Changing a minibinder against Flavobacterium LolA

Target, the outer membrane lipoprotein carrier protein LolA: MKKNTLNLIVNPNNNFILFQTPLYLNLKRVLLFVIAFYSVSISAQVSPAFSVKELKLFISDMKLTEKNSNLSFSNAQNVENLVYTIQPSIYLYSGNLKTYGEKPTKLYTDISSLNGINNPNLLNNNIEIVEIKIDNLSNLNSKIDLSVFSNFEKLKYIYILSRVSITEQNISSMILNYDEKYSIFYKVDKGE

Starting binder: GELYILRVRLSRRAPQEEETEPIFEEEFEVPGPNADVSDYLKFLRELREDNEDAVLTVILRRKQ

Modelled complex:
Amino acid sequence: MKKNTLNLIVNPNNNFILFQTPLYLNLKRVLLFVIAFYSVSISAQVSPAFSVKELKLFISDMKLTEKNSNLSFSNAQNVENLVYTIQPSIYLYSGNLKTYGEKPTKLYTDISSLNGINNPNLLNNNIEIVEIKIDNLSNLNSKIDLSVFSNFEKLKYIYILSRVSITEQNISSMILNYDEKYSIFYKVDKGE
Amino acid sequence: GELYILRVRLSRRAPQEEETEPIFEEEFEVPGPNADVSDYLKFLRELREDNEDAVLTVILRRKQ
């Protein structure tokens, strides 16, 4: 009599339909609902374990955190300095490695050049940020394996700079071997 | 003080076409129209010279 738990799932809006449906058809509908709920649960469980923020949001959240902790804004100021000012830096593009200044703190590269990151002439011991350029939509099919930076002892920030429209989910899907010691953020700058 | 944007772009010249994709393109904040960026610009010229057919564009504009 009161033993229709499956009817509770569908009951509020479909009582008339339930009374007209044969038992066999009800079992198919129940199976479809179970499959649908299971599919939704599986999709939710595959969600990334980390967030990737747009640059301005990342900085503003960092400032808010430091304000609430009564800290100076030294971490947020360091990120702003690394992103917006000229730094001693390394340029790795198309197999070419160039260094500006001494004790570089920033690495400029792109997706295709990451396979050259282990160049013995690359002075990685003071790098705090890696800026990775995305130039076109085909780059989204590639992966960014963070384990390649394991020898970058001071690396804190992975900055994705895209010339094409991308989403947080696009970037999250590109990341392999995530490590929570890195903060990942991005900006879309189509140029001009 | 006034902040300025130093925009730099290093591109390969495409035959019969405008530049299609830059090698390097970035904007920096600098502390005025006379900010001493001469060492960095010298480096960028050297980077251009290492790339045959490369064009270096440098634009300084007021931030706003």
């Amino acid at each position: 009599m009161k033993k229709n738990t499956l009817n509770l799932i569908v009951n509020p809006n479909n009582n008339f339909i339930l009374f007209q449906t044969p038992l066999y058809l009800n079992l198919k509908r129940v199976l479809l609902f179970v499959i649908a709920f299971y599919s939704v649960s599986i999709s939710a469980q595959v969600s990334p374990a980390f967030s990737v923020k747009e640059l301005k949001l990342f900085i503003s959240d960092m400032k808010l955190t430091e304000k609430n902790s009564n800290l100076s804004f030294s971490n947020a100021q360091n990120v702003e300095n690394l992103v917006y000012t000229i730094q001693p830096s390394i340029y790795l593009y198309s197999g070419n490695l160039k260094t500006y200044g001494e004790k570089p703190t920033k690495l400029y590269t792109d997706i295709s050049s990451l396979n050259g990151i282990n160049n013995p002439n690359l002075l990685n011991n003071n790098i705090e940020i890696v800026e990775i350029k995305i130039d076109n939509l085909s780059n989204l099919n590639s992966k960014i394996d963070l384990s390649v930076f394991s020898n970058f002892e001071k690396l804190k920030y992975i900055y994705i700079l895209s010339r094409v429209s991308i989403t947080e989910q696009n970037i999250s899907s590109m990341i392999l071997n995530y490590d929570e010691k890195y903060s990942i953020f991005y900006k879309v700058d189509k140029g001009e | 003080g006034e902040l300025y944007i130093l925009r730099v772009r290093l591109s390969r010249r495409a035959p019969q076409e405008e530049e299609t994709e830059p090698i390097f393109e970035e904007e920096f904040e600098v502390p005025g129209p006379n900010a001493d960026v001469s060492d960095y610009l010298k480096f960028l010229r050297e980077l251009r010279e290492d790339n045959e057919d490369a064009v270096l564009t440098v634009i300084l504009r007021r931030k706003q």

The site on LolA includes strand residues Tyr91, Tyr93, Lys98, Tyr100 and Tyr108, a helical stretch at Tyr84, and loop residues Ile86 and Arg163. The 64-residue binder meets it mainly with its second strand and its helix. Below, residues numbered above 64 belong to the target and the rest to the binder.

All structures and binding effects here are computed predictions, not experimental findings. Each variant is made from and compared with the template, the best design so far.

What does Phe43Tyr do in the binder's helix? It is expected to reduce affinity sharply. Phe43 rests against the target's Tyr91, Lys98, Thr99 and Tyr100, whereas the variant cannot be placed reliably. The added hydroxyl may lack room or a hydrogen-bond partner.

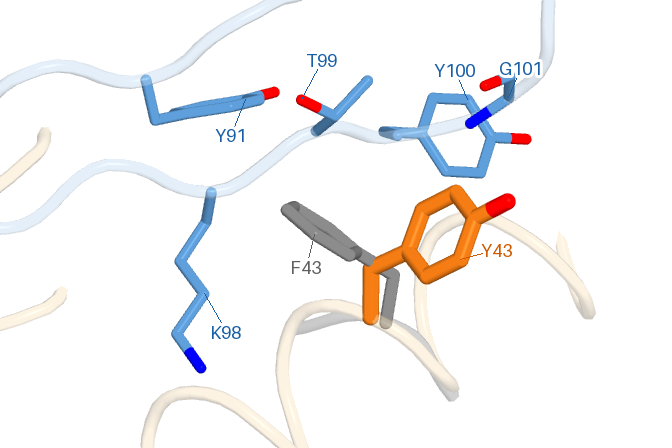
Phe43Tyr overlaid on the template's pose near Tyr91, Lys98 and Tyr100, with the old side chain gray, the new one orange and target residues blue. Dashes in these pictures mark polar contacts in a single prediction; the discussion ignores those that don't recur across predictions.

How does Tyr40Trp, a turn earlier, fare? It ranks far lower. Tyr40 lies against the target's Ile86 and Tyr100 and hydrogen-bonds to Tyr91. Tryptophan is bulkier and lacks the hydroxyl, either of which could explain why no dependable pose emerges.

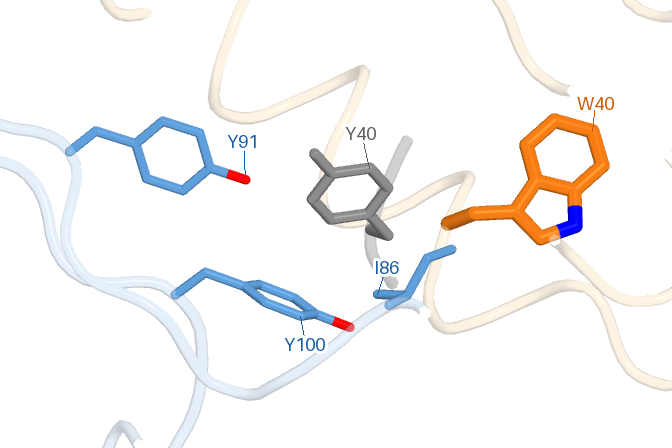
Tyr40Trp overlaid on the template's pose, with target Ile86, Tyr91 and Tyr100.

What follows from Thr57Arg in the third strand? The modelled interaction gets stronger, and this becomes the template. Neither side chain holds a steady target contact here, so the effect may be indirect. Elsewhere, Arg7 gains a salt bridge to the target's Asp189, while Asp50 stops packing against Lys98.

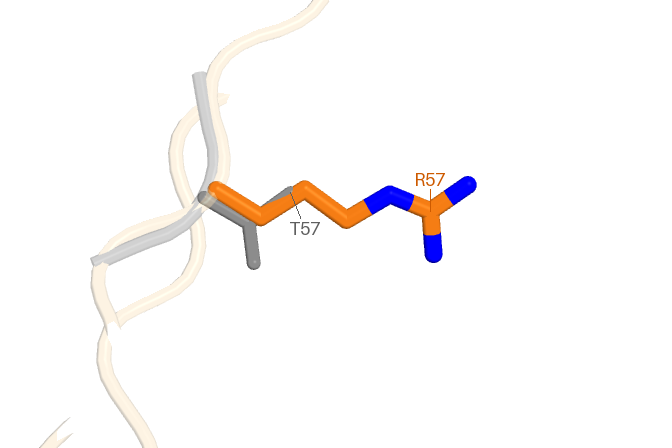
Thr57Arg, with no target residue close enough to be drawn.

Does Arg7Gln in the first strand matter? Predicted affinity is about unchanged, and the template stays. Glutamine gives up the bridge to the target's Asp189 but also removes a positive charge near Arg163, so the effects may cancel. Tyr40 also loses its packing against Tyr91.

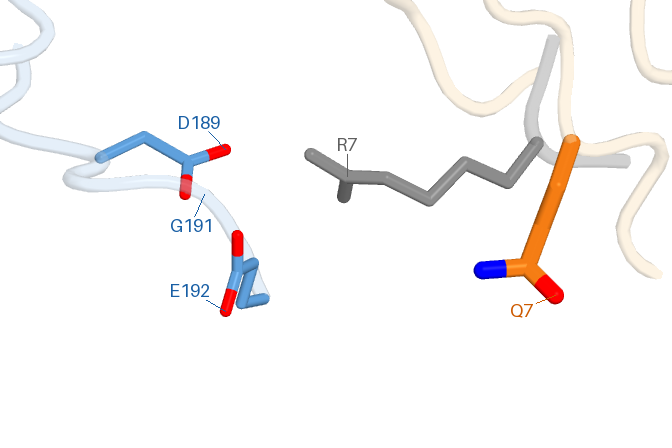
Arg7Gln with target Asp189, Gly191 and Glu192.

And Arg7Leu? This change is predicted to destabilize the complex greatly, leaving its arrangement uncertain. Losing the Asp189 bridge is not explanation enough, since glutamine loses it too. A branched, nonpolar side chain may suit these charged surroundings poorly.

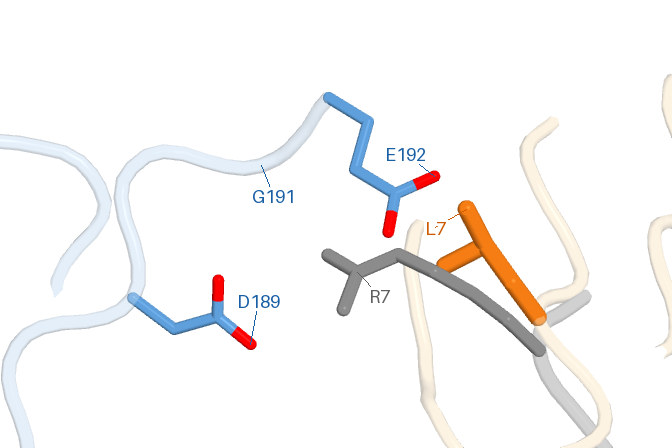
Arg7Leu overlaid on the template's pose, with target Asp189, Gly191 and Glu192.

What does Phe43Tyr do now that Arg57 is present? Again it ranks far lower. The phenylalanine's contacts with the target's Tyr91, Lys98, Thr99 and Tyr100 give way to an uncertain pose, suggesting a local mismatch that Arg57 cannot offset.

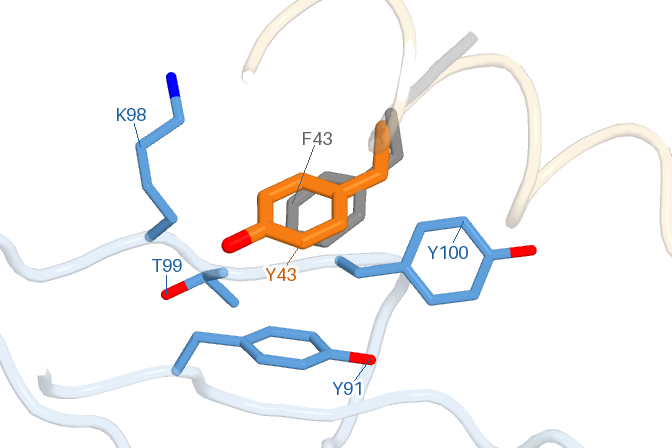
Phe43Tyr with target Tyr91, Lys98, Thr99 and Tyr100.

How does Phe28Asp/Tyr40His affect the second strand and helix? The modelled interaction gets much weaker, with no reliable placement. In the template, Phe28 covers the target's Thr85, Ile86 and Tyr108, and Tyr40 also leans on Ile86. A charge and a smaller polar ring probably cover this hydrophobic patch poorly, though their effects cannot be separated.

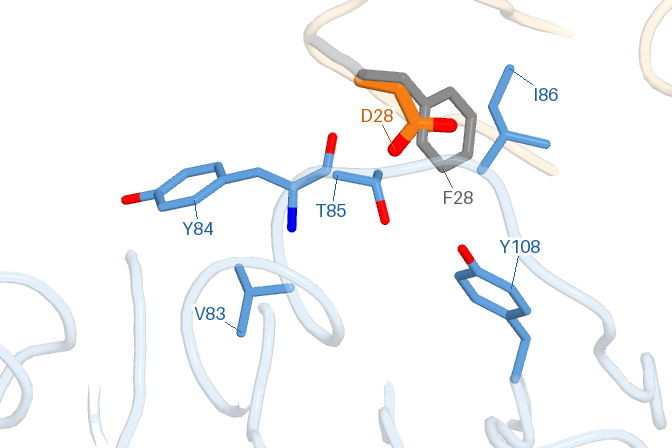
Phe28Asp from the double variant overlaid on the template's pose, with target Thr85, Ile86 and Tyr108.

What about Ile23Ser/Asp50Leu, also in the second strand and helix? A large drop in affinity is expected, and the binder's position becomes unclear. Ile23 only grazes the target's Tyr93 and Lys133, while Asp50 forms a salt bridge with Lys98. Leucine cannot pair with that charge, and serine may support the strand less well. Either could be responsible.

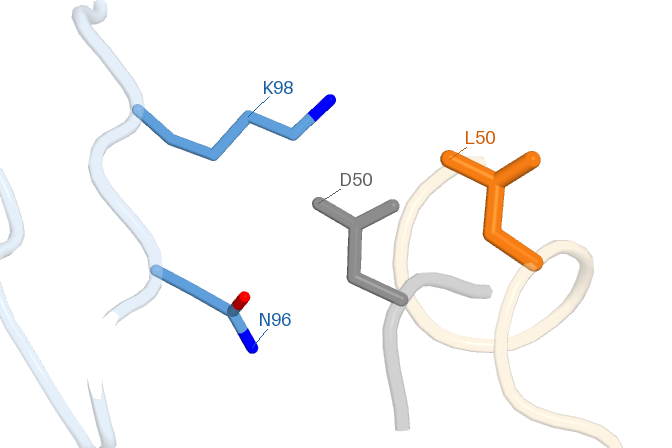
Asp50Leu from the double variant overlaid on the template's pose, with target Asn96 and Lys98.

Where does the helix pair Phe43Ile/Asp50Glu rank? Far below the template. Glu50 keeps the bridge to the target's Lys98 and packs against it, and Glu46 adds another bridge. Ile43, however, retains only Tyr100 among the phenylalanine's partners. Losing the flat ring is the likelier cause, although neither change is tested alone.

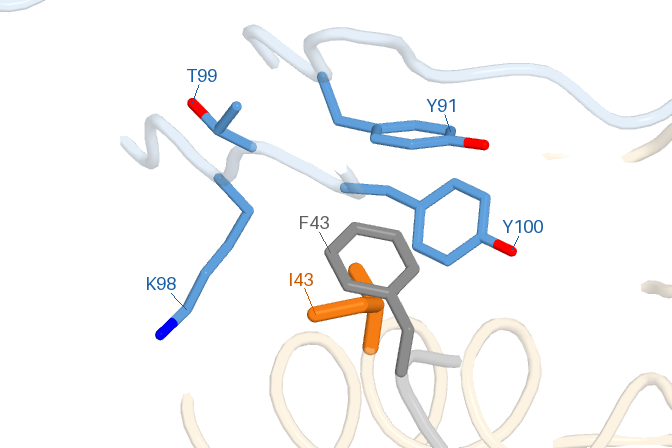
Phe43Ile from the double variant, with target Tyr91, Lys98, Thr99 and Tyr100.

What happens with Asn51Gln in the loop after the helix? The ranking hardly moves, and the template is kept. Both amides merely brush the target's Asn96, so the extra length seems to add little.

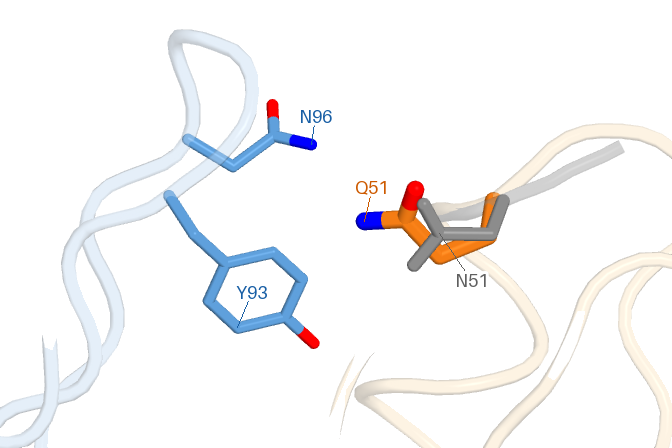
Asn51Gln with target Tyr93 and Asn96.

What does Thr20Pro/Pro22Ile do where a loop enters the second strand? It is predicted to stabilize the complex, and both changes join the template. Position 20 has no steady target contact before or after. Pro22 rests on the target's Arg163, whereas Ile22 makes a backbone hydrogen bond to Lys133. Glu21 no longer sits near the like-charged Asp135, but Glu25 loses its bridge to Arg163 and Glu26 its packing on Tyr108. Replacing proline frees a backbone NH and may let the strand settle better, though Pro20 could also contribute.

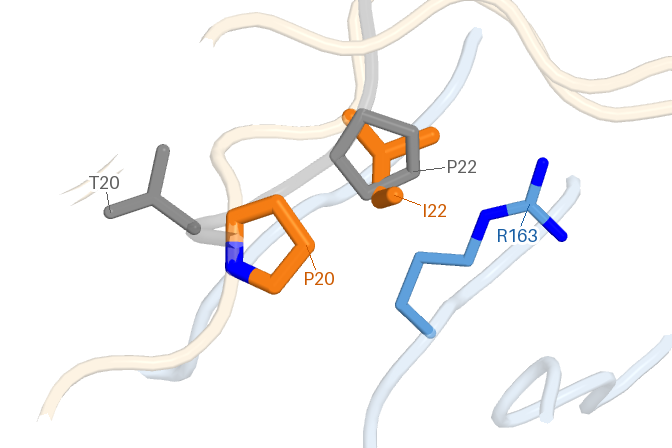
Thr20Pro/Pro22Ile with target Arg163.

Does Glu2Leu/Asp39Glu, at the N-terminus and in the helix, shift anything? Modelled affinity stays much the same, so neither change is kept. Position 2 has no lasting target contact, and either acid at 39 only skims the target's Tyr100.

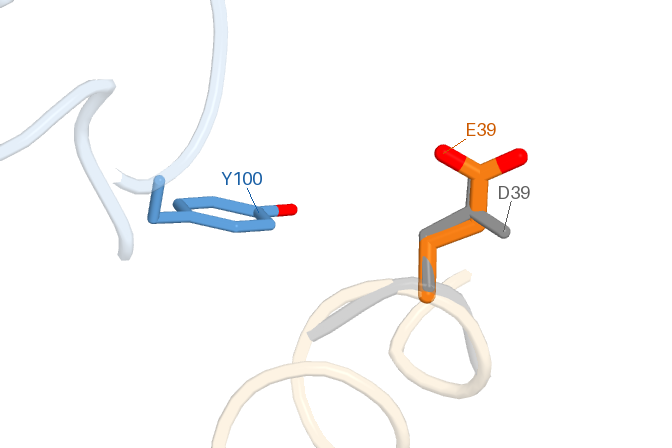
Asp39Glu from the double variant, with target Tyr100.

How does Ile22Leu/Tyr40His compare? It is expected to reduce affinity greatly. Leu22 loses the backbone bond to the target's Lys133 and just grazes Arg163. His40 keeps Ile86 but loses Tyr100 and the hydrogen bond to Tyr91. Glu26 regains Tyr108, but Glu27 approaches the like-charged Asp189, and Arg57 loses a bridge to Glu192 that it makes in this template. The blame cannot be divided, although every variant replacing Tyr40 ranks far lower.

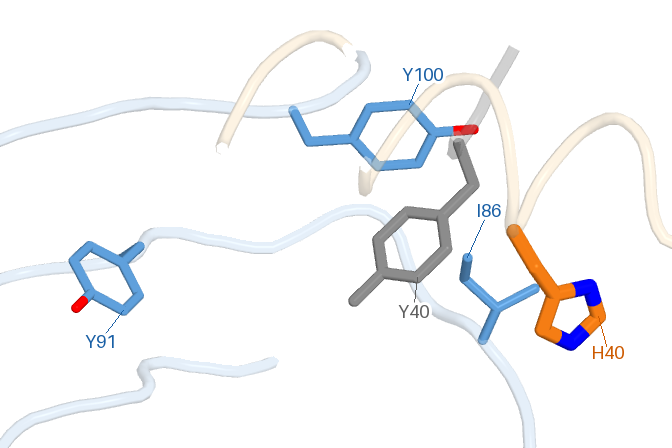
Tyr40His from the double variant, with target Ile86, Tyr91 and Tyr100.

What comes of Glu26Leu/Leu47Gln in the second strand and helix? The modelled interaction weakens severely, and no trustworthy pose remains. Leu26 would remove a negative charge near the target's Glu131, but Gln47 puts a polar amide where leucine lies against Tyr91 and Lys98. Lost hydrophobic packing is plausible, yet either change could be the cause.

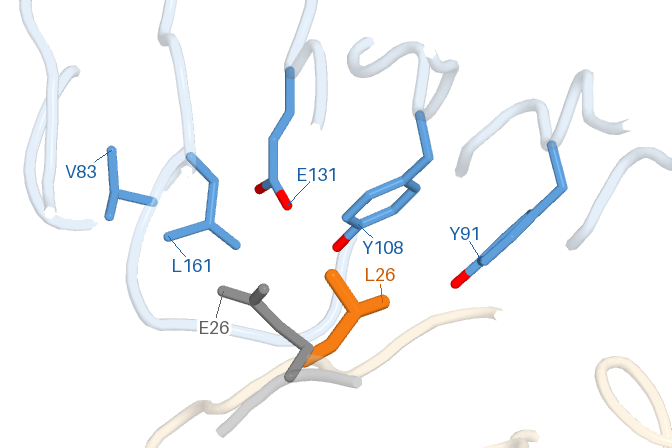
Glu26Leu from the double variant overlaid on the template's pose, with target Tyr91, Tyr108 and Glu131.

And Phe24Met/Glu46Gln, in the same strand and helix? It ranks lower. Phe24 nestles among the target's Tyr91, Tyr93 and Tyr108, while methionine only brushes the first two. Gln46 loses a faint contact with Lys98, and Ile22 its backbone bond to Lys133. Glu26 and Phe28 gain packing on Tyr108, Glu25 regains its Arg163 bridge and Arg7 no longer lies near Arg163, but these apparently do not compensate. The missing aromatic ring is a likely, though unisolated, cause.

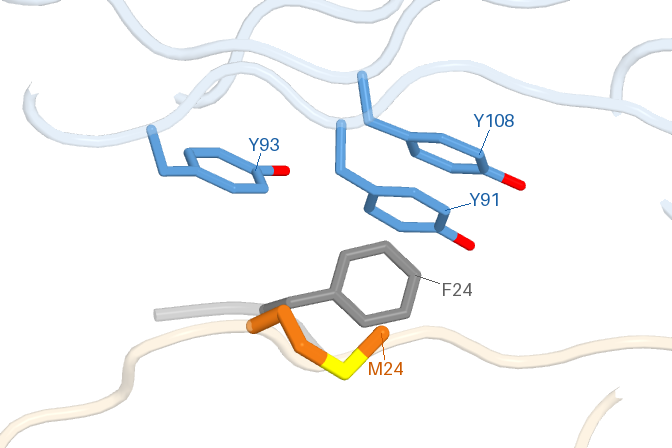
Phe24Met from the double variant, with target Tyr91, Tyr93 and Tyr108.

The best design carries Thr20Pro/Pro22Ile/Thr57Arg and ranks far higher than the start, with a confidently predicted interface: GELYILRVRLSRRAPQEEEPEIIFEEEFEVPGPNADVSDYLKFLRELREDNEDAVLRVILRRKQ

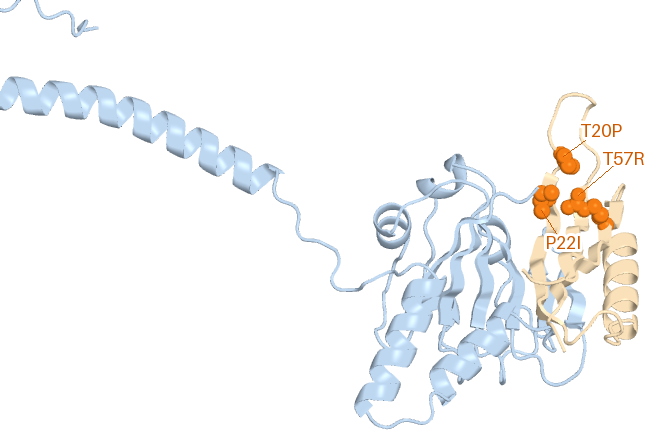
The final complex, with the target pale blue, the binder pale orange and the changed side chains as orange spheres.

Against this target, the predictions favor an aromatic and hydrophobic center. The clearest preferences are Phe43 against the target's Tyr91, Lys98, Thr99 and Tyr100, and Tyr40 against Ile86 and Tyr100 with a hydrogen bond to Tyr91. Paired changes also point to Phe24 among the tyrosines, Phe28 over Ile86, and Leu47 against Tyr91 and Lys98.

Around that center, the final model has backbone hydrogen bonds from Ile22 to Lys133, Glu25 to Arg163 and Glu29 to Tyr84. An acid at 50 pairs with Lys98, Arg57 pairs with Glu192, and position 7 accepts arginine or glutamine. Positions 2, 39 and 51 tolerate the changes tried. The predictions argue against leucine at 7, tyrosine at 43, tryptophan at 40, and shrinking the central side chains or making them more polar.